The target is a ribbon-helix-helix domain-containing protein from Pseudomonadota. Its site combines helical surfaces, adjoining loops and a stretch of strand.

Target sequence: MTFVKRSLSLKGHRTSLALEPDFWAELDRIAAERSLSLAALIGMIDAERAPDQPLSSAARVFVLRALKAVPEQG

Starting antibody Fv: VH: QVQLVQSGAEVKKPGASVKVSCKASGYGLTDEAFHWVRQAPGQGLEWMGRIFMLDGNTKYAPRLQDRVTMTRDTSTSTVYMELSSLRSEDTAVYYCARLTIGEDAYWGQGTTVTVSS VL: DVVMTQSPLSLPVTLGQPASISCKSSQSLEDDEGKQFLNWFQQRPGQSPRRLIYEGSKRASGVPDRFSGSGSGTDFTLKISRVEAEDVGVYYCMQMFFELHTFGQGTRLEIK

Modelled complex:
């Protein structure tokens, strides 16, 4: 399995987003740590992305940046 | 483990500002929300806002948004709440808290701010 | 803002008897996957709050099993099956579904 589709309510309309399971796991973890629902986190990513950037791309880049901001051990 | 230690009590006059600090320890830097919650004497808890440690993004309660500013210093794992134009009704205990959607919840010891004329 | 309404606001209880606290939200706290964004906090006299229940019904680590949460959508309940002296304090519900989080008014639990 390479992609999982999830349906989300974003600012009055439904959005469907497909991402690999590892990206969903990280988005769920980040949302929880930030005291956000998954829909709220995706909504923030959507509001901040470039107009022509696909939401799936913005979500993956968000996860990448969040992981790189964590200090390395050792 | 995770510990939130707040700055000491403050006594202020109406019209002044107060800045309360909250230092997080016992973990590595992560992408977390830090919340500020206050409690006036004999009253309930009032959510003031939150700040994300990693990027400094804030969300404030509408009643306070004109007077509250939250900042952070990632190098010291410290968050700050500043409340300006103080009034007597701002007398309260101010808590910082790290609250996840899950079970984790860590609260500072509270900082008493007294506003008296 | 989402309004959180607790009842009762004052709850005298005899030791060993059950207690029940209601929390009603002006808007649903359920997400697209059925998760309930409702928390219960306990504040003992002179102490910082502590989380008892998260996601409407899940007990936090270290919380005695006499505490239970239930409900969904807009209606939530905290129950204490047998009240003990250490349970004295104020209980708050808190929604974290919307970015503007809000607390209920609190329910003061007292013995007798």

Residues are numbered sequentially along each chain, not by an antibody scheme. Every structure and outcome here is computed, not measured. Each candidate is compared with the template, the best design so far.

## Tryptophan at heavy-chain 101

Would tryptophan in place of heavy-chain Ile101 tighten or loosen the grip on the target?

Result: Loosen it, by prediction. In CDR-H3, isoleucine touches target Ala32, Ser35 and Leu36 and makes a backbone hydrogen bond with Ala32. Tryptophan bonds to Ser35 instead, the pose shifts, and heavy-chain Ala33 loses its backbone bond to target Glu33. The ring is probably too bulky.

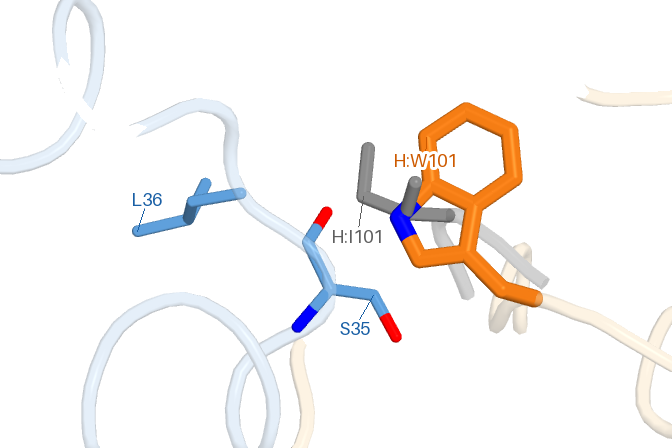
Heavy-chain Ile101 (gray, overlaid on the new pose) and tryptophan (orange), with target Ser35 and Leu36 (blue). Throughout, dashed lines are the polar contacts of just the one model drawn; some don't hold up in repeat predictions, and the text doesn't count them.

## Threonine at heavy-chain 101

With threonine in place of heavy-chain Ile101, which word fits the binding: stronger or weaker?

Result: Stronger, as modelled, and this becomes the template. The contacts are unchanged, so they do not explain the gain. A smaller, more polar side chain may suit this spot.

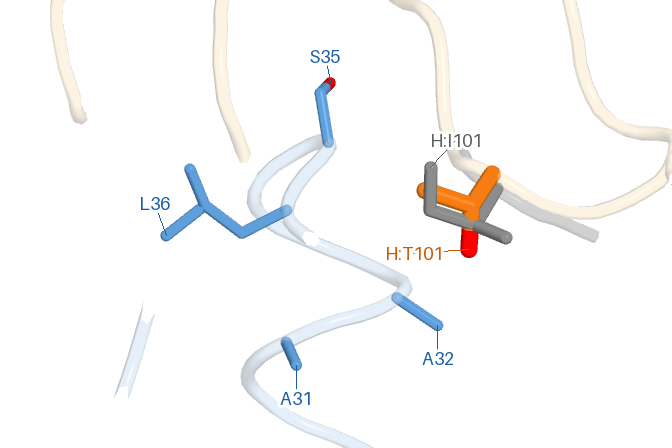
Threonine replacing heavy-chain Ile101, with target Ala32, Ser35 and Leu36.

## Heavy-chain 101 with light-chain 32

Does methionine in place of heavy-chain Thr101, with glutamine in place of light-chain Asp32, hurt binding?

Result: Yes, predicted binding suffers badly. Threonine lies against target Ala32, Ser35 and Leu36, and aspartate forms a salt bridge with target Arg14. The candidate cannot be placed reliably, and neither substitution can be blamed alone.

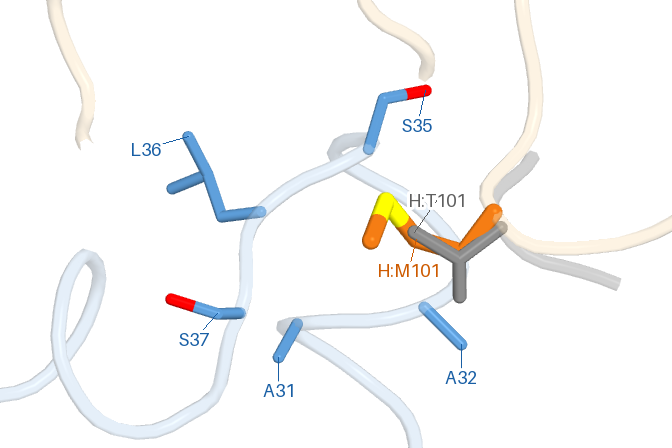
Methionine replacing heavy-chain Thr101, with target Ala32, Ser35 and Leu36.

## Tyrosine at light-chain 32

Would tyrosine in place of light-chain Asp32 tighten or loosen the grip?

Result: Neither, the prediction suggests, so the template stays. This CDR-L1 position trades its salt bridge with target Arg14 for a hydrogen bond to Arg6 and packing against Arg6, Leu8 and Leu38, apparently an even exchange.

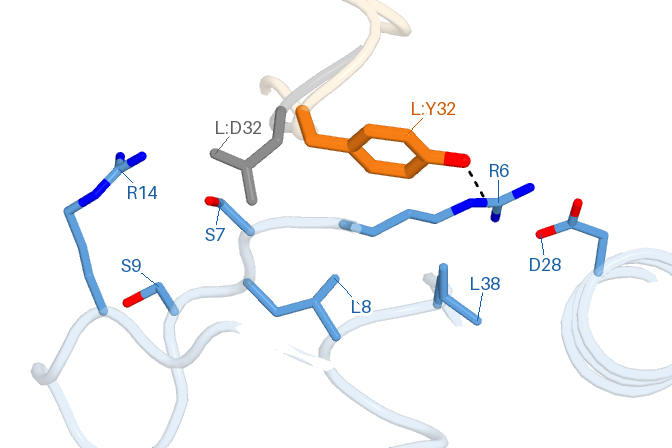
Tyrosine replacing light-chain Asp32, with target Arg6, Leu8, Arg14 and Leu38.

## Glutamine at heavy-chain 29

Is binding stronger or weaker with glutamine in place of heavy-chain Leu29?

Result: Neither; it is computed to be about equal. Leucine touches target Pro71 and bonds through its backbone to Gln73, whereas glutamine only grazes target Glu33 and Gln73. Leucine stays, though its contacts seem dispensable.

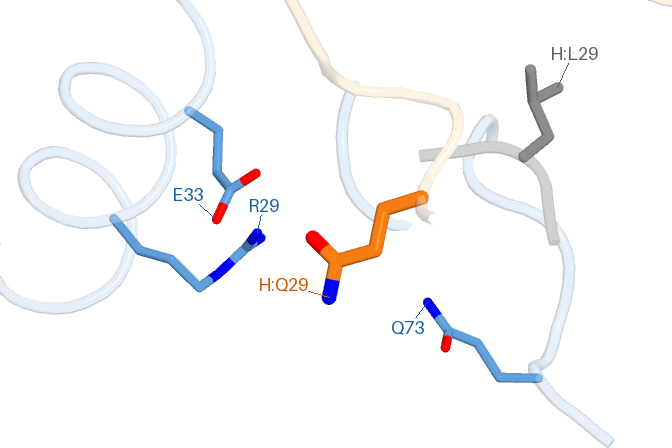
Glutamine with heavy-chain Leu29 overlaid, near target Arg29, Glu33 and Gln73.

## Glutamate at heavy-chain 55

Does glutamate in place of heavy-chain Asp55 hurt binding?

Result: No, predicted binding is essentially unchanged, and aspartate stays. Either acid pairs with target Arg34 from CDR-H2, so the extra length seems to matter little.

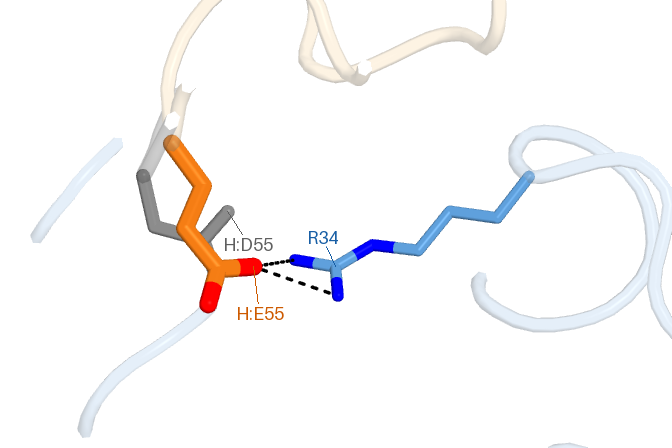
Glutamate replacing heavy-chain Asp55, with target Arg34.

## Heavy-chain 30 and 31

Would tryptophan in place of heavy-chain Thr30, with leucine in place of heavy-chain Asp31, tighten or loosen the grip?

Result: Tighten it, as modelled, and both enter the template. Threonine has no lasting contact, while tryptophan rests on target Pro71. Leucine gives up aspartate's salt bridge with target Arg34, but bonds to that residue through its backbone and reaches target Ala66 and Val70. Covering this nonpolar patch with CDR-H1 plausibly helps, though the credit belongs to the pair.

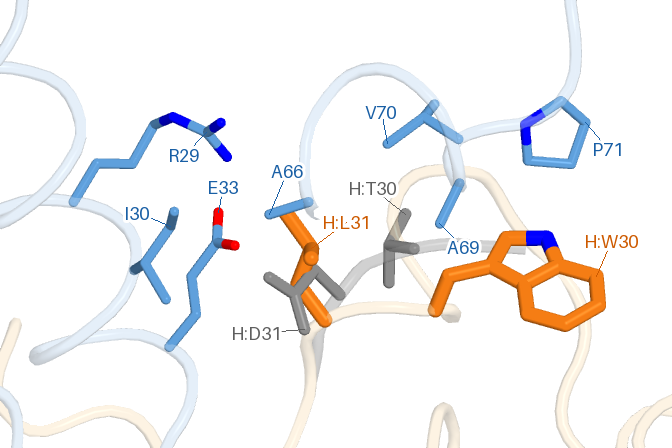
Tryptophan and leucine replacing heavy-chain Thr30 and Asp31, with target Ala66, Val70 and Pro71.

## Phenylalanine at heavy-chain 54

Pick the word for binding with phenylalanine in place of heavy-chain Leu54: stronger or weaker?

Result: Weaker, by prediction. Leucine sits against target Ala69, whereas phenylalanine lies against Arg34, and heavy-chain Trp30 takes up contact with Ala69. Leucine probably fits that helical surface better, and it stays.

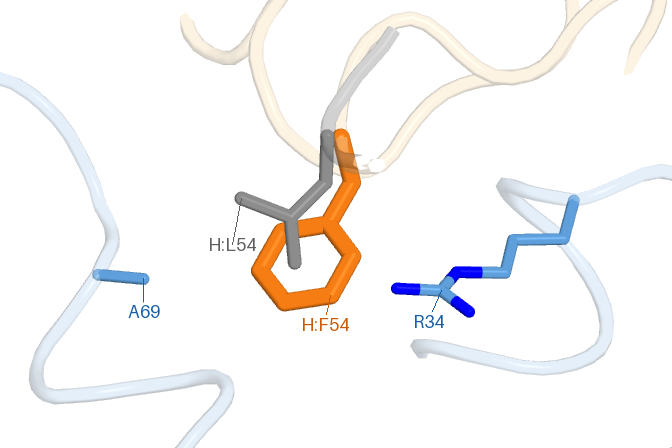
Phenylalanine replacing heavy-chain Leu54, with target Arg34 and Ala69.

## Glutamate at light-chain 32

Does glutamate in place of light-chain Asp32 hurt binding?

Result: No, modelled binding is much the same, and aspartate remains. Both touch target Leu8 and bond to the backbone of Ser9. Glutamate loses the bridge to target Arg14 and the other bond to Ser9, perhaps offset by new packing against Ser7 and Ser9.

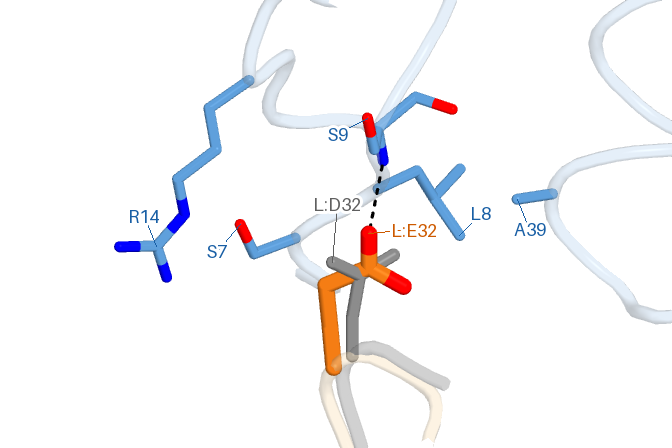
Glutamate replacing light-chain Asp32, with target Ser7, Leu8, Ser9 and Arg14.

## Asparagine at heavy-chain 52

Would asparagine in place of heavy-chain Phe52 tighten or loosen the grip?

Result: Loosen it greatly, by prediction. The CDR-H2 ring presses against target Arg34 and Met44, and with asparagine no dependable pose emerges. A small polar group presumably cannot replace that broad surface.

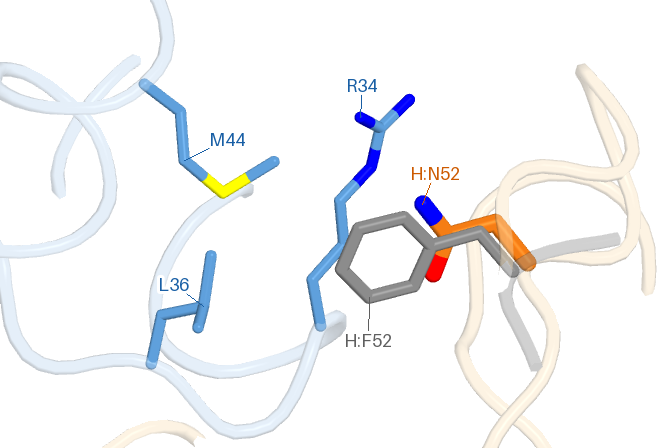
Asparagine replacing heavy-chain Phe52, with target Arg34, Leu36 and Met44.

## Arginine at light-chain 32

With arginine in place of light-chain Asp32, is binding stronger or weaker?

Result: Far weaker, as computed. Aspartate engages target Leu8, Ser9 and Arg14; arginine finds no stable partner, and the antibody sits differently. Repulsion from target Arg6 and Arg14 is a likely cause, since neutral tyrosine and acidic glutamate are both tolerated.

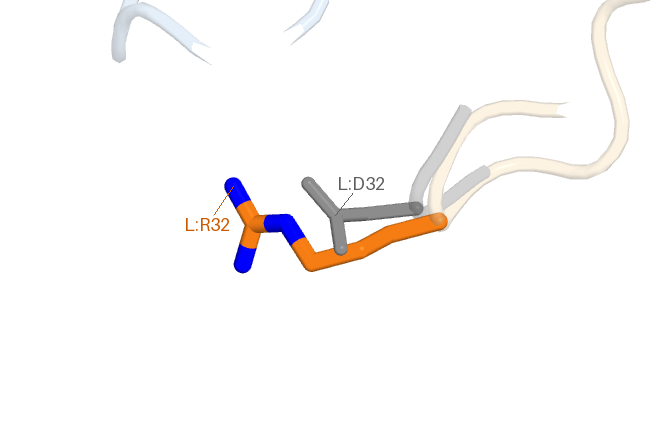
Arginine replacing light-chain Asp32, with the template overlaid on the new pose and no target residue near enough to draw.

## Arginine at heavy-chain 52

Does arginine in place of heavy-chain Phe52 hurt binding?

Result: Yes, it severely hurts predicted binding. No trustworthy pose remains to inspect. Arginine removes the ring that meets target Arg34 and Met44, and its positive charge may also repel Arg34.

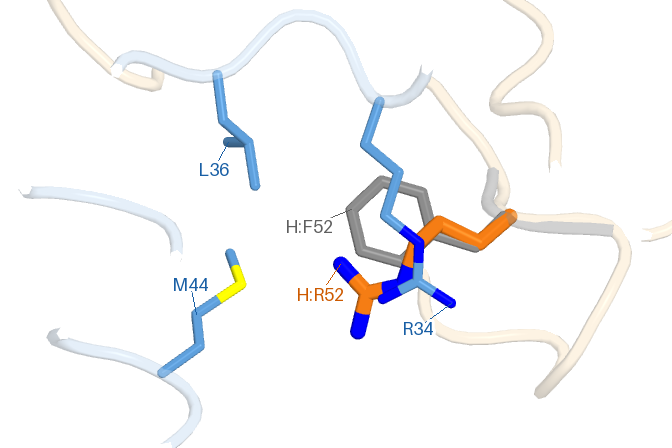
Arginine replacing heavy-chain Phe52, laid onto the template's pose, with target Arg34, Leu36 and Met44.

## Heavy-chain 52 with light-chain 33

Would leucine in place of heavy-chain Phe52, with aspartate in place of light-chain Glu33, tighten or loosen the grip?

Result: Loosen it, as modelled. Leucine keeps contact with target Arg34 but loses Met44, while aspartate preserves the salt bridge to target Arg6. Heavy-chain Leu31 also loses its backbone bond to Arg34. The missing ring may matter, but this candidate cannot separate the substitutions.

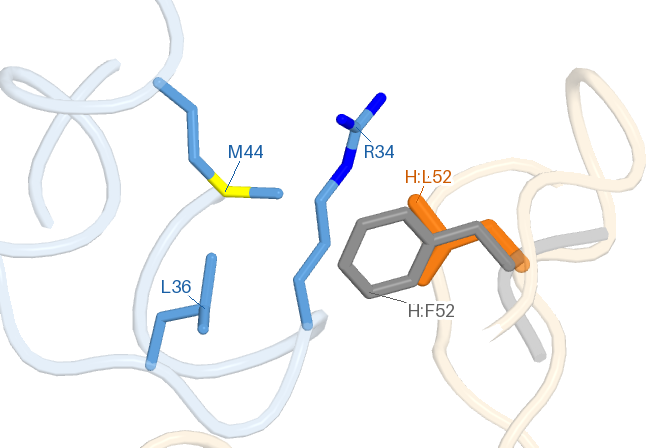
Leucine replacing heavy-chain Phe52, with target Arg34, Leu36 and Met44.

## Tyrosine at heavy-chain 101

Stronger or weaker: which describes binding with tyrosine in place of heavy-chain Thr101?

Result: Much weaker, by prediction. Threonine bonds backbone to backbone with target Ala32 and nestles against Ser35 and Leu36; tyrosine leaves the pose uncertain. As with tryptophan, crowding is a reasonable inference.

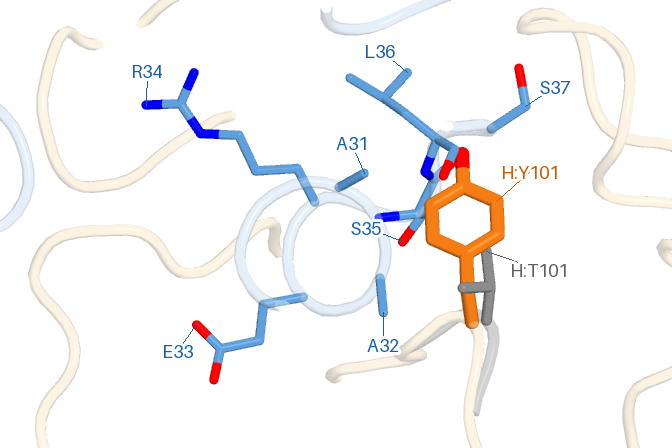
Tyrosine replacing heavy-chain Thr101, laid onto the template's pose, with target Ala31 through Ser37.

## Alanine at heavy-chain 32

Does alanine in place of heavy-chain Glu32 hurt binding?

Result: No, it is predicted to help, and alanine joins the template. Glutamate holds its negative charge against target Glu33, which alanine merely brushes. Heavy-chain Arg98 now pairs with that target acid, and heavy-chain Asp55 with target Arg34. Relief of repulsion probably outweighs the contacts heavy-chain Leu31 loses with target Arg34 and Ala66.

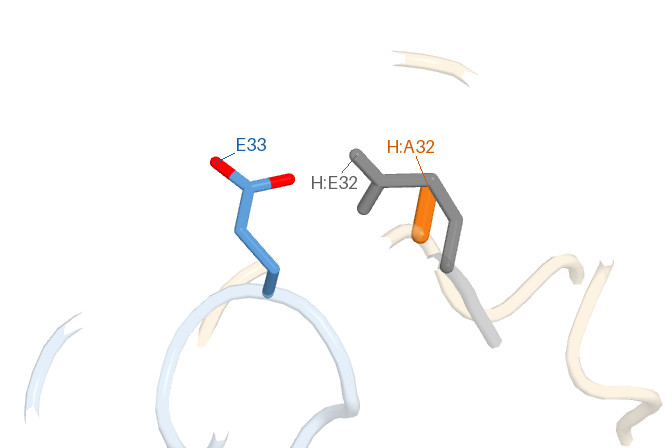
Alanine replacing heavy-chain Glu32, with target Glu33.

## Glycine at heavy-chain 55

Would glycine in place of heavy-chain Asp55 tighten or loosen the grip?

Result: Likely neither, as computed, so aspartate stays. Glycine drops the salt bridge to target Arg34 and makes no lasting contact of its own, suggesting that the bridge contributes little.

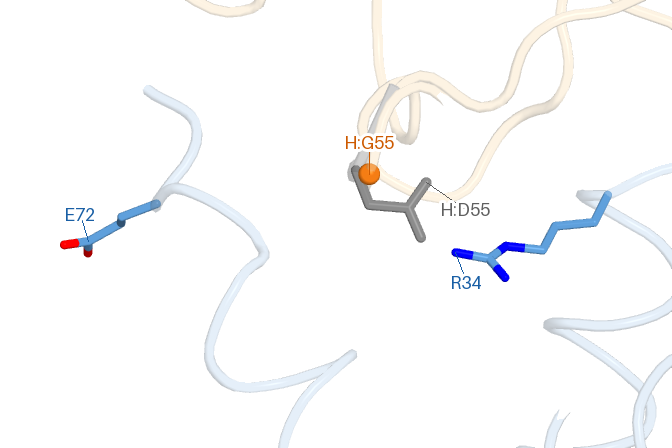
Glycine replacing heavy-chain Asp55, with target Arg34 and Glu72.

## What the predictions favor

The best design carries tryptophan in place of Thr30, leucine in place of Asp31, alanine in place of Glu32 and threonine in place of Ile101, all heavy-chain substitutions. Its predicted binding is far better than the starting design's, and its interface is modelled with confidence.

Final sequence: VH: QVQLVQSGAEVKKPGASVKVSCKASGYGLWLAAFHWVRQAPGQGLEWMGRIFMLDGNTKYAPRLQDRVTMTRDTSTSTVYMELSSLRSEDTAVYYCARLTTGEDAYWGQGTTVTVSS VL: DVVMTQSPLSLPVTLGQPASISCKSSQSLEDDEGKQFLNWFQQRPGQSPRRLIYEGSKRASGVPDRFSGSGSGTDFTLKISRVEAEDVGVYYCMQMFFELHTFGQGTRLEIK

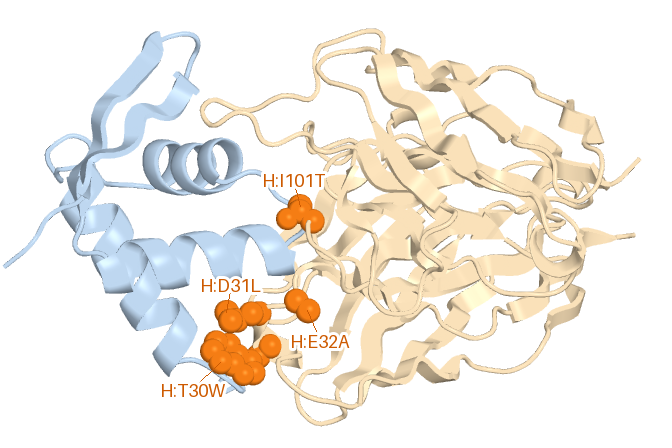
The final complex, with the target pale blue, the antibody pale orange and the substituted side chains as orange spheres.

The modelled interface centres on target Ala32 through Ser37, held by backbone hydrogen bonds from heavy-chain Ala33, Leu99 and Thr101 and a bond from heavy-chain His35. Here the predictions favor compact threonine at heavy-chain 101 and phenylalanine at heavy-chain 52, against target Arg34 and Met44. Along the neighbouring helical surface, they favor leucine at heavy-chain 54 and the nonpolar pair of tryptophan and leucine at heavy-chain 30 and 31.

Beside target Glu33, they prefer a small neutral residue at heavy-chain 32, with heavy-chain Arg98 supplying the opposite charge. Acids at light-chain 32 and 33 meet target Arg14 and Arg6, though tyrosine serves about as well at 32. Heavy-chain 29 and 55 tolerate the substitutions tried. The predictions argue against aromatic bulk at heavy-chain 101 or 54, a polar or positive replacement for heavy-chain Phe52, an acid at heavy-chain 32, and a positive charge at light-chain 32.